The most distinctive residue of this site is a glutamate just before the end of the target chain, where several polar side chains of the binder converge. Beside it lies a strand surface bearing two phenylalanines and an arginine. The target is a protein from Natronoarchaeum philippinense annotated as Tat (twin-arginine translocation) pathway signal sequence, and the binder is a helical minibinder of 87 residues. All structures and outcomes here are computed predictions, and none comes from an assay.

Target sequence: MNRRQLLGSAAAAAGSGLAGCSLIKPSGDVALKVINYRDRELPVTTTISKGDETVFSQSHTLAANSDGLSENVTEHALVDVTKGTTFDVLVSVDGDPESLGSYTVSCIGSNETQAAIFVNLFERSIRVAQNEC

Starting design: HVIKEIMEVIEDMSIEIFQIIVNILVKAQEGKEATLKYIEKKEKEVSPEIARMLKKIRKILKKSKSEREFLRKLLKFLKEYKKELQQ

Structure prediction before any mutation:
């Protein structure tokens, strides 16, 4: 991922007399990792909203969890997100909403760890987490 | 798969504990020092009960010779901790 490596361009803009502080705000991409712990195939839709606006939606069928974890990784589910931004994450299984949570992403601006949202589909629950920095 | 078993143990713990353990697992893949740094920072930010849990996990990490050994001991600890919460 190279978007965070635009600092040279932002520094040049700051030297040109624009309000450069706003052009240098840390931003980055957020990955989405959806993990199936159940022993059957799951058709899952993950919908991420900022306020009332849907900013990401993806449907996929996760393979049954056999000897390992079945997961889907979307590396750039959210693009150019500012640290501290809050999203709503809606998880639907078989077309039925089963989990809704509000999450604030904290790893944006960390050059060593990509921000990620983890959706964990357990047998009787859905738990959403995020990596922290 | 020890990580799968850990995730299943913490599934029904508080959201705060679940989030913390997920991050310990993420940091463990980065190395022992990254994991220690995360735990030590988090000990200062949480309730005394959660801080006591974290201190025990930190001791396990310091004594462990490998990531695999740490994860197996962490799983055993979390199973025992969960039993205490249910009393």
């Amino acid at each position: 991922m190279n978007r965070r490596q635009l600092l040279g361009s932002a520094a040049a803009a700051a030297g040109s007399g624009l309000a450069g502080c706003s052009l240098i705000k840390p931003s980055g991409d957020v990955a989405l990792k959806v993990i199936n712990y159940r022993d059957r195939e799951l058709p899952v839709t993950t919908t991420i909203s900022k306020g009332d606006e849907t900013v990401f939606s993806q449907s996929h069928t996760l393979a049954a969890n056999s000897d390992g974890l079945s997961e889907n990784v979307t590396e750039h589910a959210l693009v150019d997100v500012t640290k501290g931004t809050t999203f709503d994450v809606l998880v639907s299984v078989d077309g039925d909403p089963e989990s809704l949570g509000s999450y604030t992403v904290s790893c944006i601006g960390s050059n060593e760890t990509q921000a990620a949202i983890f959706v964990n589909l357990f047998e009787r629950s859905i738990r959403v987490a995020q990596n922290e920095c | 798969h020890v990580i799968k078993e850990i995730m299943e143990v913490i599934e029904d713990m508080s959201i705060e504990i679940f989030q913390i353990i997920v991050n310990i697992l993420v940091k463990a893949q980065e190395g022992k020092e990254a994991t220690l740094k995360y735990i030590e920072k988090k000990e200062k930010e949480v309730s005394p009960e959660i801080a006591r849990m974290l201190k025990k996990i930190r001791k396990i990490l310091k004594k462990s010779k490998s990531e695999r050994e740490f994860l197996r001991k962490l799983l055993k600890f979390l199973k025992e901790y969960k039993k205490e919460l249910q009393q």

Each round edits the template, meaning the best design so far.

## Round 1: position 30

The edit is glutamate 30 to leucine, in the binder's second helix, where the glutamate hydrogen-bonds to target Thr113. The variant is a far better predicted binder and becomes the template. Leu30 rests against target Glu112, and binder Tyr38 now packs against target Glu132. Removing a negative charge beside Glu112 probably outweighs the lost hydrogen bond.

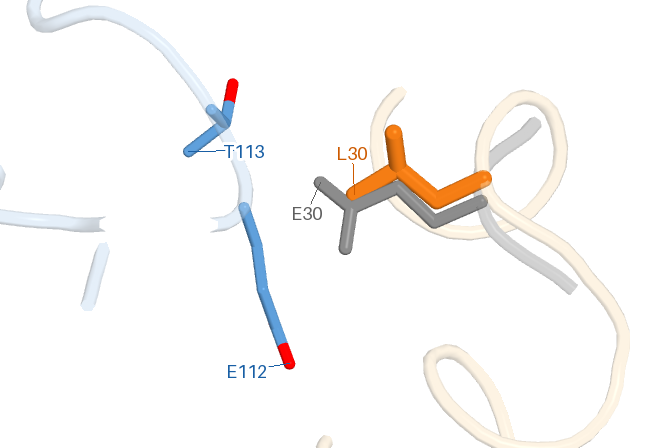
Glutamate 30 to leucine beside target Glu112 and Thr113, with the old side chain gray, the new one orange and target residues blue. The close-ups each come from a single predicted structure, whose polar contacts are dashed; the description keeps to bonds found in a majority of the models.

## Round 2: positions 11 and 22

Glutamate 11 goes to threonine and valine 22 to alanine. In the first helix, Glu11 lies against target Phe122 and hydrogen-bonds to Ser125, with a backbone hydrogen bond to Arg127. In the second, Val22 covers target Phe118 and Ala129. The pair is predicted to weaken binding greatly and is dropped. No reliable pose emerges. Both replacements are shorter and may fail to reach their partners.

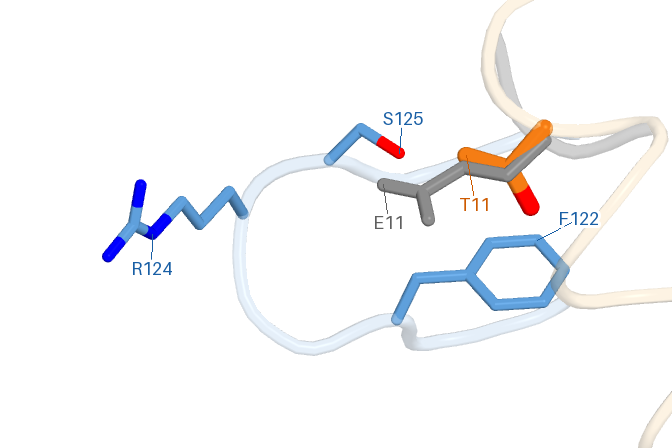
Glutamate 11 to threonine, overlaid on the earlier pose, with target Phe122, Arg124 and Ser125.

## Round 3: positions 15 and 23

The second helix takes isoleucine 15 to tryptophan and asparagine 23 to glutamine. Ile15 grazes target Arg127 and Val128, while Asn23 hydrogen-bonds to the target backbone at Gln130 and Glu132. A much weaker binder is expected, so the template stays. The complex cannot be placed with confidence. The longer amide may overshoot those backbone groups, or the tryptophan may crowd the interface.

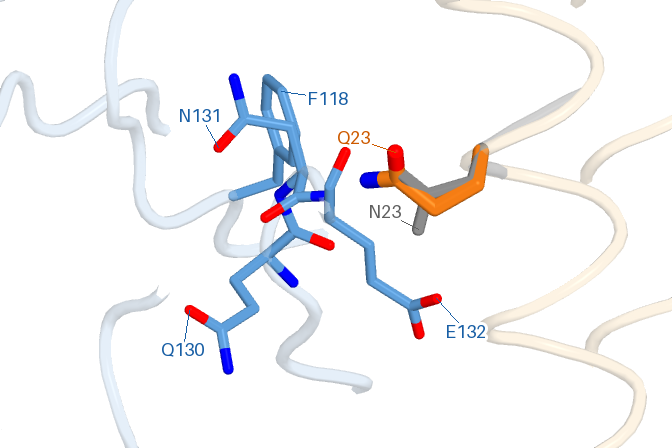
Asparagine 23 to glutamine, overlaid on the earlier pose, with target Phe118, Gln130, Asn131 and Glu132.

## Round 4: positions 1 and 27

The edits are histidine 1 to alanine and lysine 27 to tyrosine. His1, at the binder's tip, touches target Asp67 and hydrogen-bonds to its backbone. Lys27 reaches from the second helix to the backbone of target Glu132. Together they are predicted to be strongly deleterious, and neither is kept. The binding mode becomes uncertain, possibly because each edit disturbs a polar contact with an acidic loop.

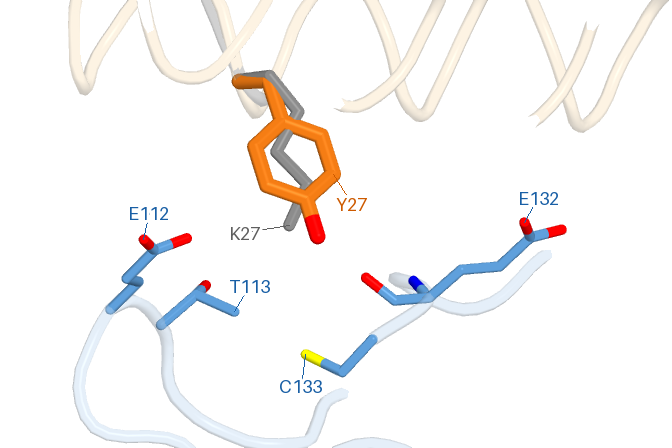
Lysine 27 to tyrosine, overlaid on the earlier pose, with target Glu112, Thr113, Glu132 and Cys133.

## Round 5: position 15

Isoleucine 15, which brushes target Arg127 and Val128, changes to proline. The edit is predicted to be about neutral and is not adopted. Pro15 still skims Arg127, and binder Gln19 loses contact with target Ala129. The isoleucine seems to contribute little, and proline is often tolerated near the start of a helix.

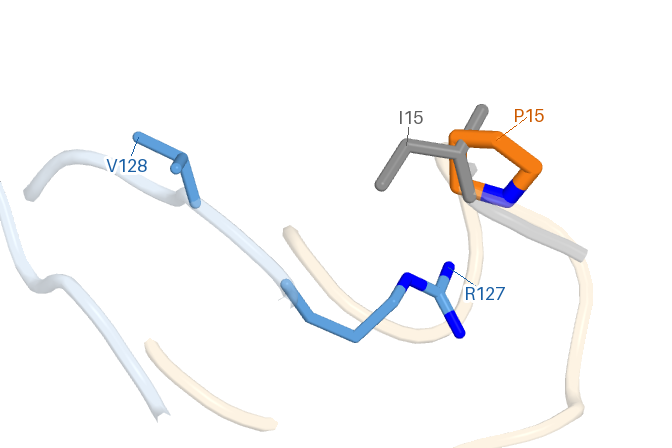
Isoleucine 15 to proline, with target Arg127 and Val128.

## Round 6: positions 10 and 12

This round makes isoleucine 10 to threonine and aspartate 12 to proline. Ile10, in the first helix, has no lasting contact with the target, and Asp12, in the following loop, only grazes target Arg127. The modelled interaction gets stronger, and both edits enter the template. Contacts are essentially unchanged and do not explain the gain. Proline may stiffen the loop, but neither edit is tried alone.

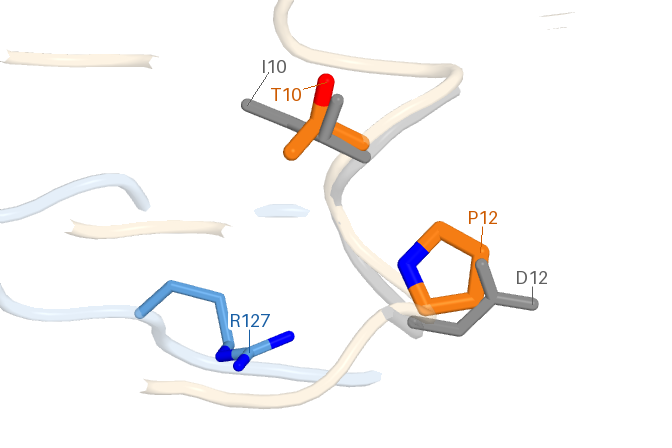
Aspartate 12 to proline and isoleucine 10 to threonine, with target Arg127.

## Round 7: positions 41 and 42

In the third helix, the edits are lysine 41 to arginine and lysine 42 to arginine. Lys41 hydrogen-bonds to the backbone of target Cys133, and Lys42 forms a salt bridge with target Glu132. The result is a better predicted binder, which becomes the template.

The arginines keep both interactions, and their broad guanidinium groups may suit this acidic chain end. Elsewhere, binder Ile3 settles against target Asp67 and Gly68. Binder Lys27 and Leu30 release target Glu112, and binder Lys4 leaves target Leu69.

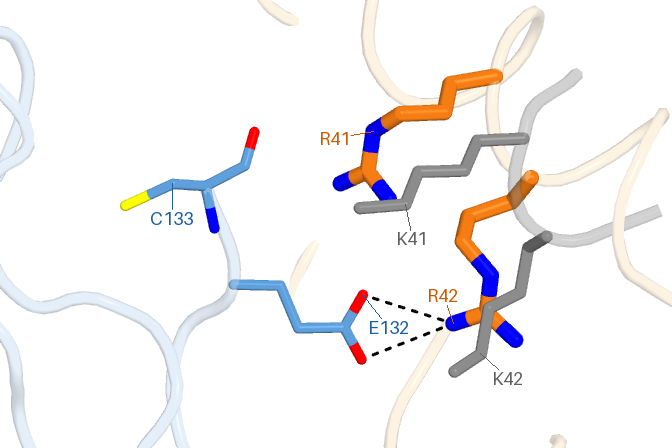
Lysine 41 to arginine and lysine 42 to arginine, with target Glu132 and Cys133.

## Round 8: positions 3 and 13

Isoleucine 3 goes to arginine and methionine 13 to glutamine. Ile3, in the first helix, lies along target Asp67, Gly68 and Leu69. Met13, in the loop, makes a backbone hydrogen bond with target Arg127. This variant is expected to be a weaker binder and is set aside. Gln13 keeps that bond, but Arg3 retains only Asp67, and binder Met7 leaves target Asn120. Lost nonpolar packing may be the cost.

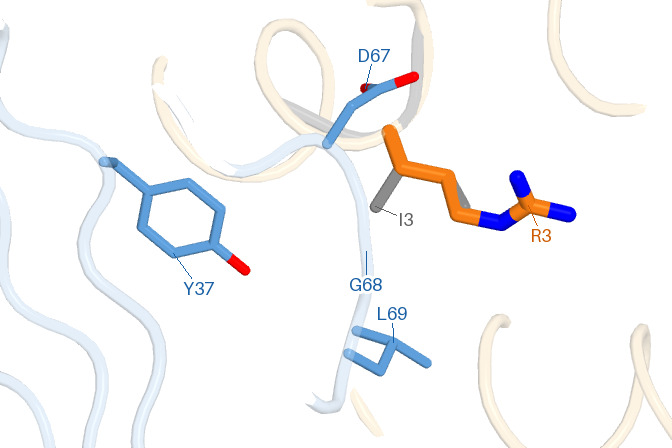
Isoleucine 3 to arginine, with target Tyr37, Asp67, Gly68 and Leu69.

## Round 9: position 13

The single edit is methionine 13 to alanine, at the residue with a backbone hydrogen bond to target Arg127. It is predicted to weaken binding, so Met13 stays. The bond survives, but binder Ile3 leaves target Asp67 and Gly68. Since glutamine also preserves the bond in a poorer design, the methionine side chain may help indirectly, by supporting the binder's own shape.

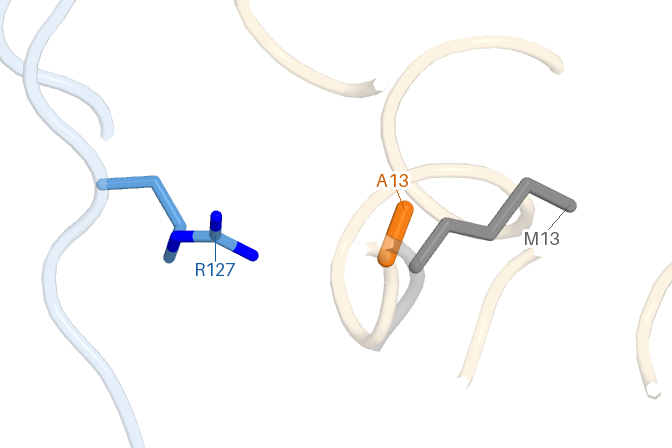
Methionine 13 to alanine, with target Arg127.

## Round 10: position 11

Glutamate 11, which touches target Phe122 and hydrogen-bonds to Ser125 and Arg127, changes to phenylalanine. The modelled interaction gets much weaker, and the edit is discarded. Phe11 packs against Phe122 and Ser125 and keeps the backbone bond to Arg127, but loses the hydrogen bond to Ser125. Binder Ile3 again leaves its target loop. Despite its aromatic neighbour, this position appears to prefer a polar, perhaps acidic, group.

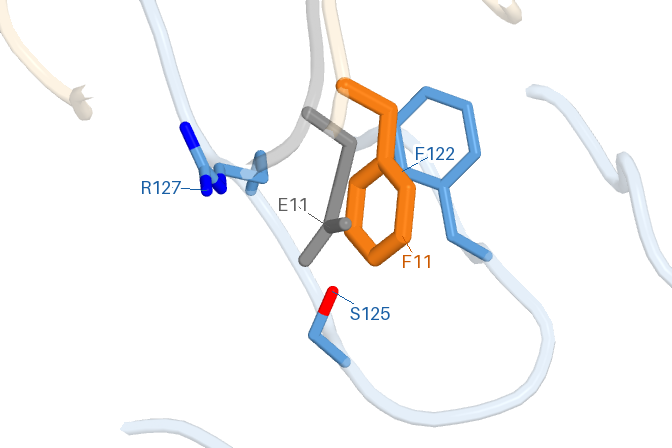
Glutamate 11 to phenylalanine, with target Phe122, Ser125 and Arg127.

## Round 11: positions 11 and 15

The edits are glutamate 11 to isoleucine and isoleucine 15 to leucine. Glu11 meets target Phe122, Ser125 and Arg127, which Ile15 only skims. The variant is a far poorer predicted binder, and the template holds. Leu15 sits more fully against Arg127, but Ile11 cannot bond to Ser125, and binder His1 and Ile3 lose contacts with target Asp67. Losing the glutamate is a plausible cause, given round 10.

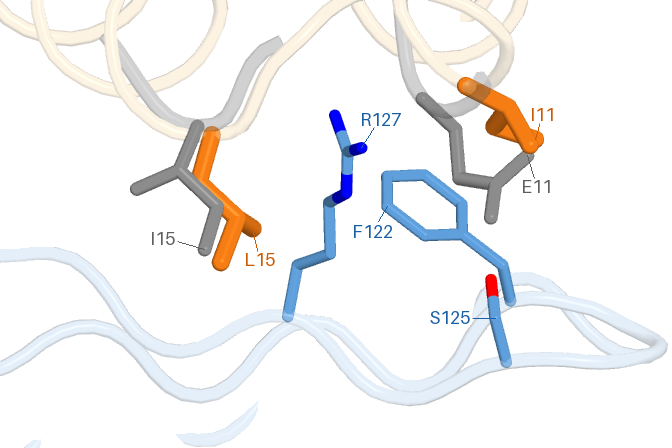
Glutamate 11 to isoleucine and isoleucine 15 to leucine, with target Phe122, Ser125 and Arg127.

## Round 12: positions 11 and 41

Glutamate 11 goes to glutamine and arginine 41 to histidine. The old side chains hydrogen-bond to target Ser125 and the Cys133 backbone, respectively. The combination is predicted to be strongly deleterious and is not kept. Gln11 reproduces the glutamate's contacts, whereas His41 has no stable partner on the target. The shorter reach at 41 may be responsible, or the charge at 11 may matter near target Arg127.

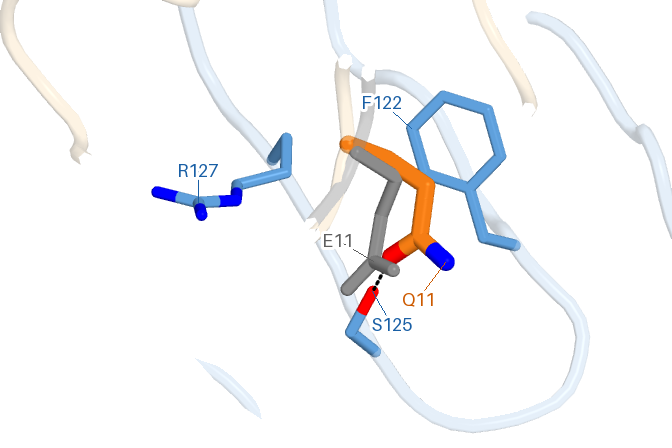
Glutamate 11 to glutamine, with target Phe122, Ser125 and Arg127.

## Round 13: position 7

The edit is methionine 7 to phenylalanine, in the first helix, where Met7 nestles among target Tyr37, Asn120 and Phe122. A much weaker binder is expected, and methionine is retained. Phe7 touches both aromatics but misses Asn120, while binder His1 and Ile3 lose contacts with target Asp67. The rigid ring probably fits this space less well than a flexible chain.

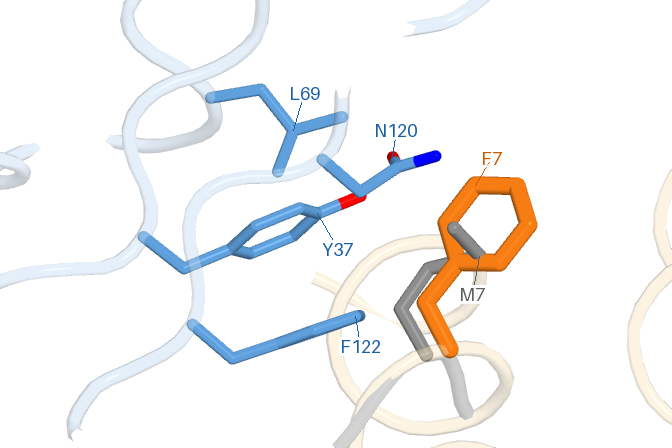
Methionine 7 to phenylalanine, with target Tyr37, Leu69, Asn120 and Phe122.

## Round 14: positions 4 and 15

Lysine 4 changes to arginine and isoleucine 15 to leucine. Lys4, in the first helix, forms a salt bridge with target Asp39 and hydrogen bonds with Tyr37, Asn65 and Asp67. Ile15 grazes target Arg127. The variant is a poorer predicted binder and is dropped. Leu15 gains packing against Arg127, but Arg4 loses the salt bridge and the Asp67 bond. Lysine's compact tip may fit better here, although the leucine could share the cost.

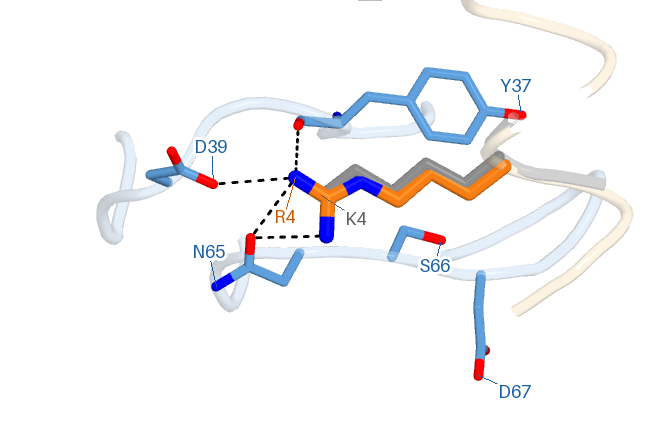
Lysine 4 to arginine, with target Tyr37, Asp39, Asn65, Ser66 and Asp67.

## Round 15: positions 19 and 23

The edits are glutamine 19 to histidine and asparagine 23 to tyrosine. Both second-helix amides hydrogen-bond to target Gln130 and Glu132. The modelled interaction gets far weaker, leaving the template unchanged. No trustworthy arrangement of the chains is found. Rings probably cannot match the amides' geometry, and as in round 3, position 23 receives a larger residue.

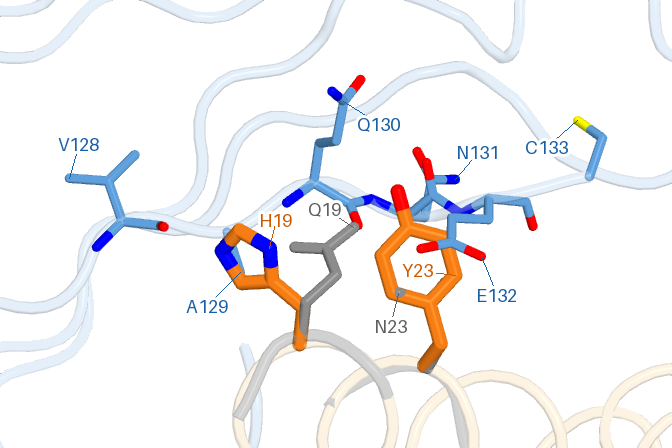
Asparagine 23 to tyrosine and glutamine 19 to histidine, overlaid on the earlier pose, with target Val128 through Cys133.

## Round 16: positions 7 and 38

Methionine 7 goes to glutamine and tyrosine 38 to arginine. Met7 contacts target Tyr37, Asn120 and Phe122, while Tyr38, in the third helix, lies against target Glu132 and hydrogen-bonds to it. The pair is predicted to weaken binding sharply and is discarded. The pose is again unresolved. Glutamine may be too polar for the aromatic patch, or arginine may not replace the tyrosine's packing.

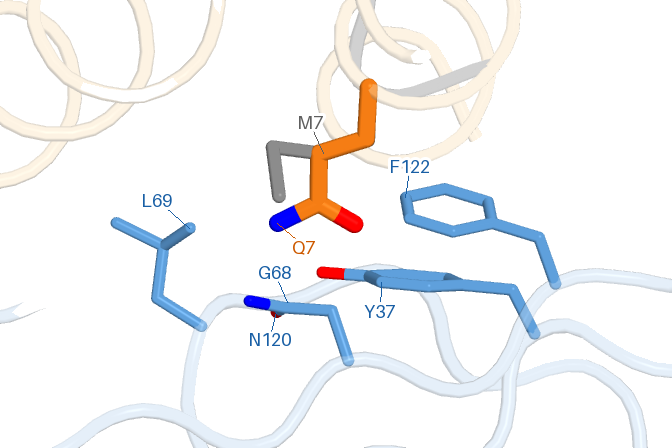
Methionine 7 to glutamine, overlaid on the earlier pose, with target Tyr37, Gly68, Leu69, Asn120 and Phe122.

## What the predictions favor

The best design is the template from round 7, carrying Thr10, Pro12, Leu30, Arg41 and Arg42. It is a far better predicted binder than the start, with a confidently modelled interface.

Final design: HVIKEIMEVTEPMSIEIFQIIVNILVKAQLGKEATLKYIERREKEVSPEIARMLKKIRKILKKSKSEREFLRKLLKFLKEYKKELQQ

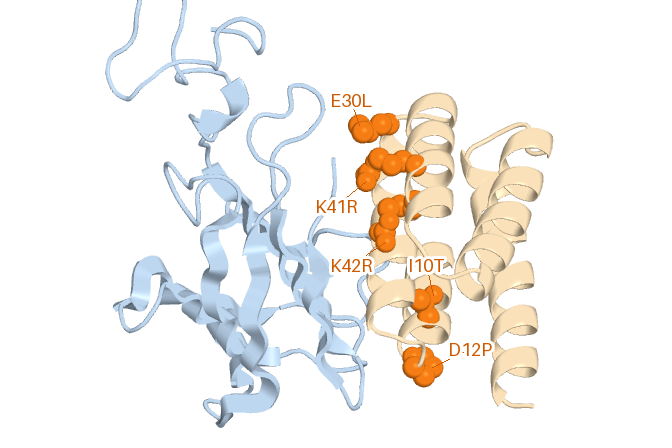
The final complex, with the target pale blue, the binder pale orange and side chains that differ from the start as orange spheres.

The predictions favor a nonpolar centre, with flexible binder Met7 against target Tyr37 and Phe122, and binder Phe18, Val22 and Val26 across target Phe122, Ala129 and Phe118. At the target's acidic chain end, they favor the binder's Gln19 and Asn23 amides, Tyr38, and long basic side chains at 27, 41 and 42. At the opposite edge, binder Ile3 and Lys4 engage the target loops around Asp67 and Asp39. Between these edges, binder Glu11 and Met13 are worth preserving beside target Ser125 and Arg127.

The clearest things to avoid are glutamate at binder position 30, phenylalanine at 7 or 11, and alanine at 13. Larger residues at 23 and arginine at 3 or 4 also look unfavorable, though that evidence comes only from paired edits.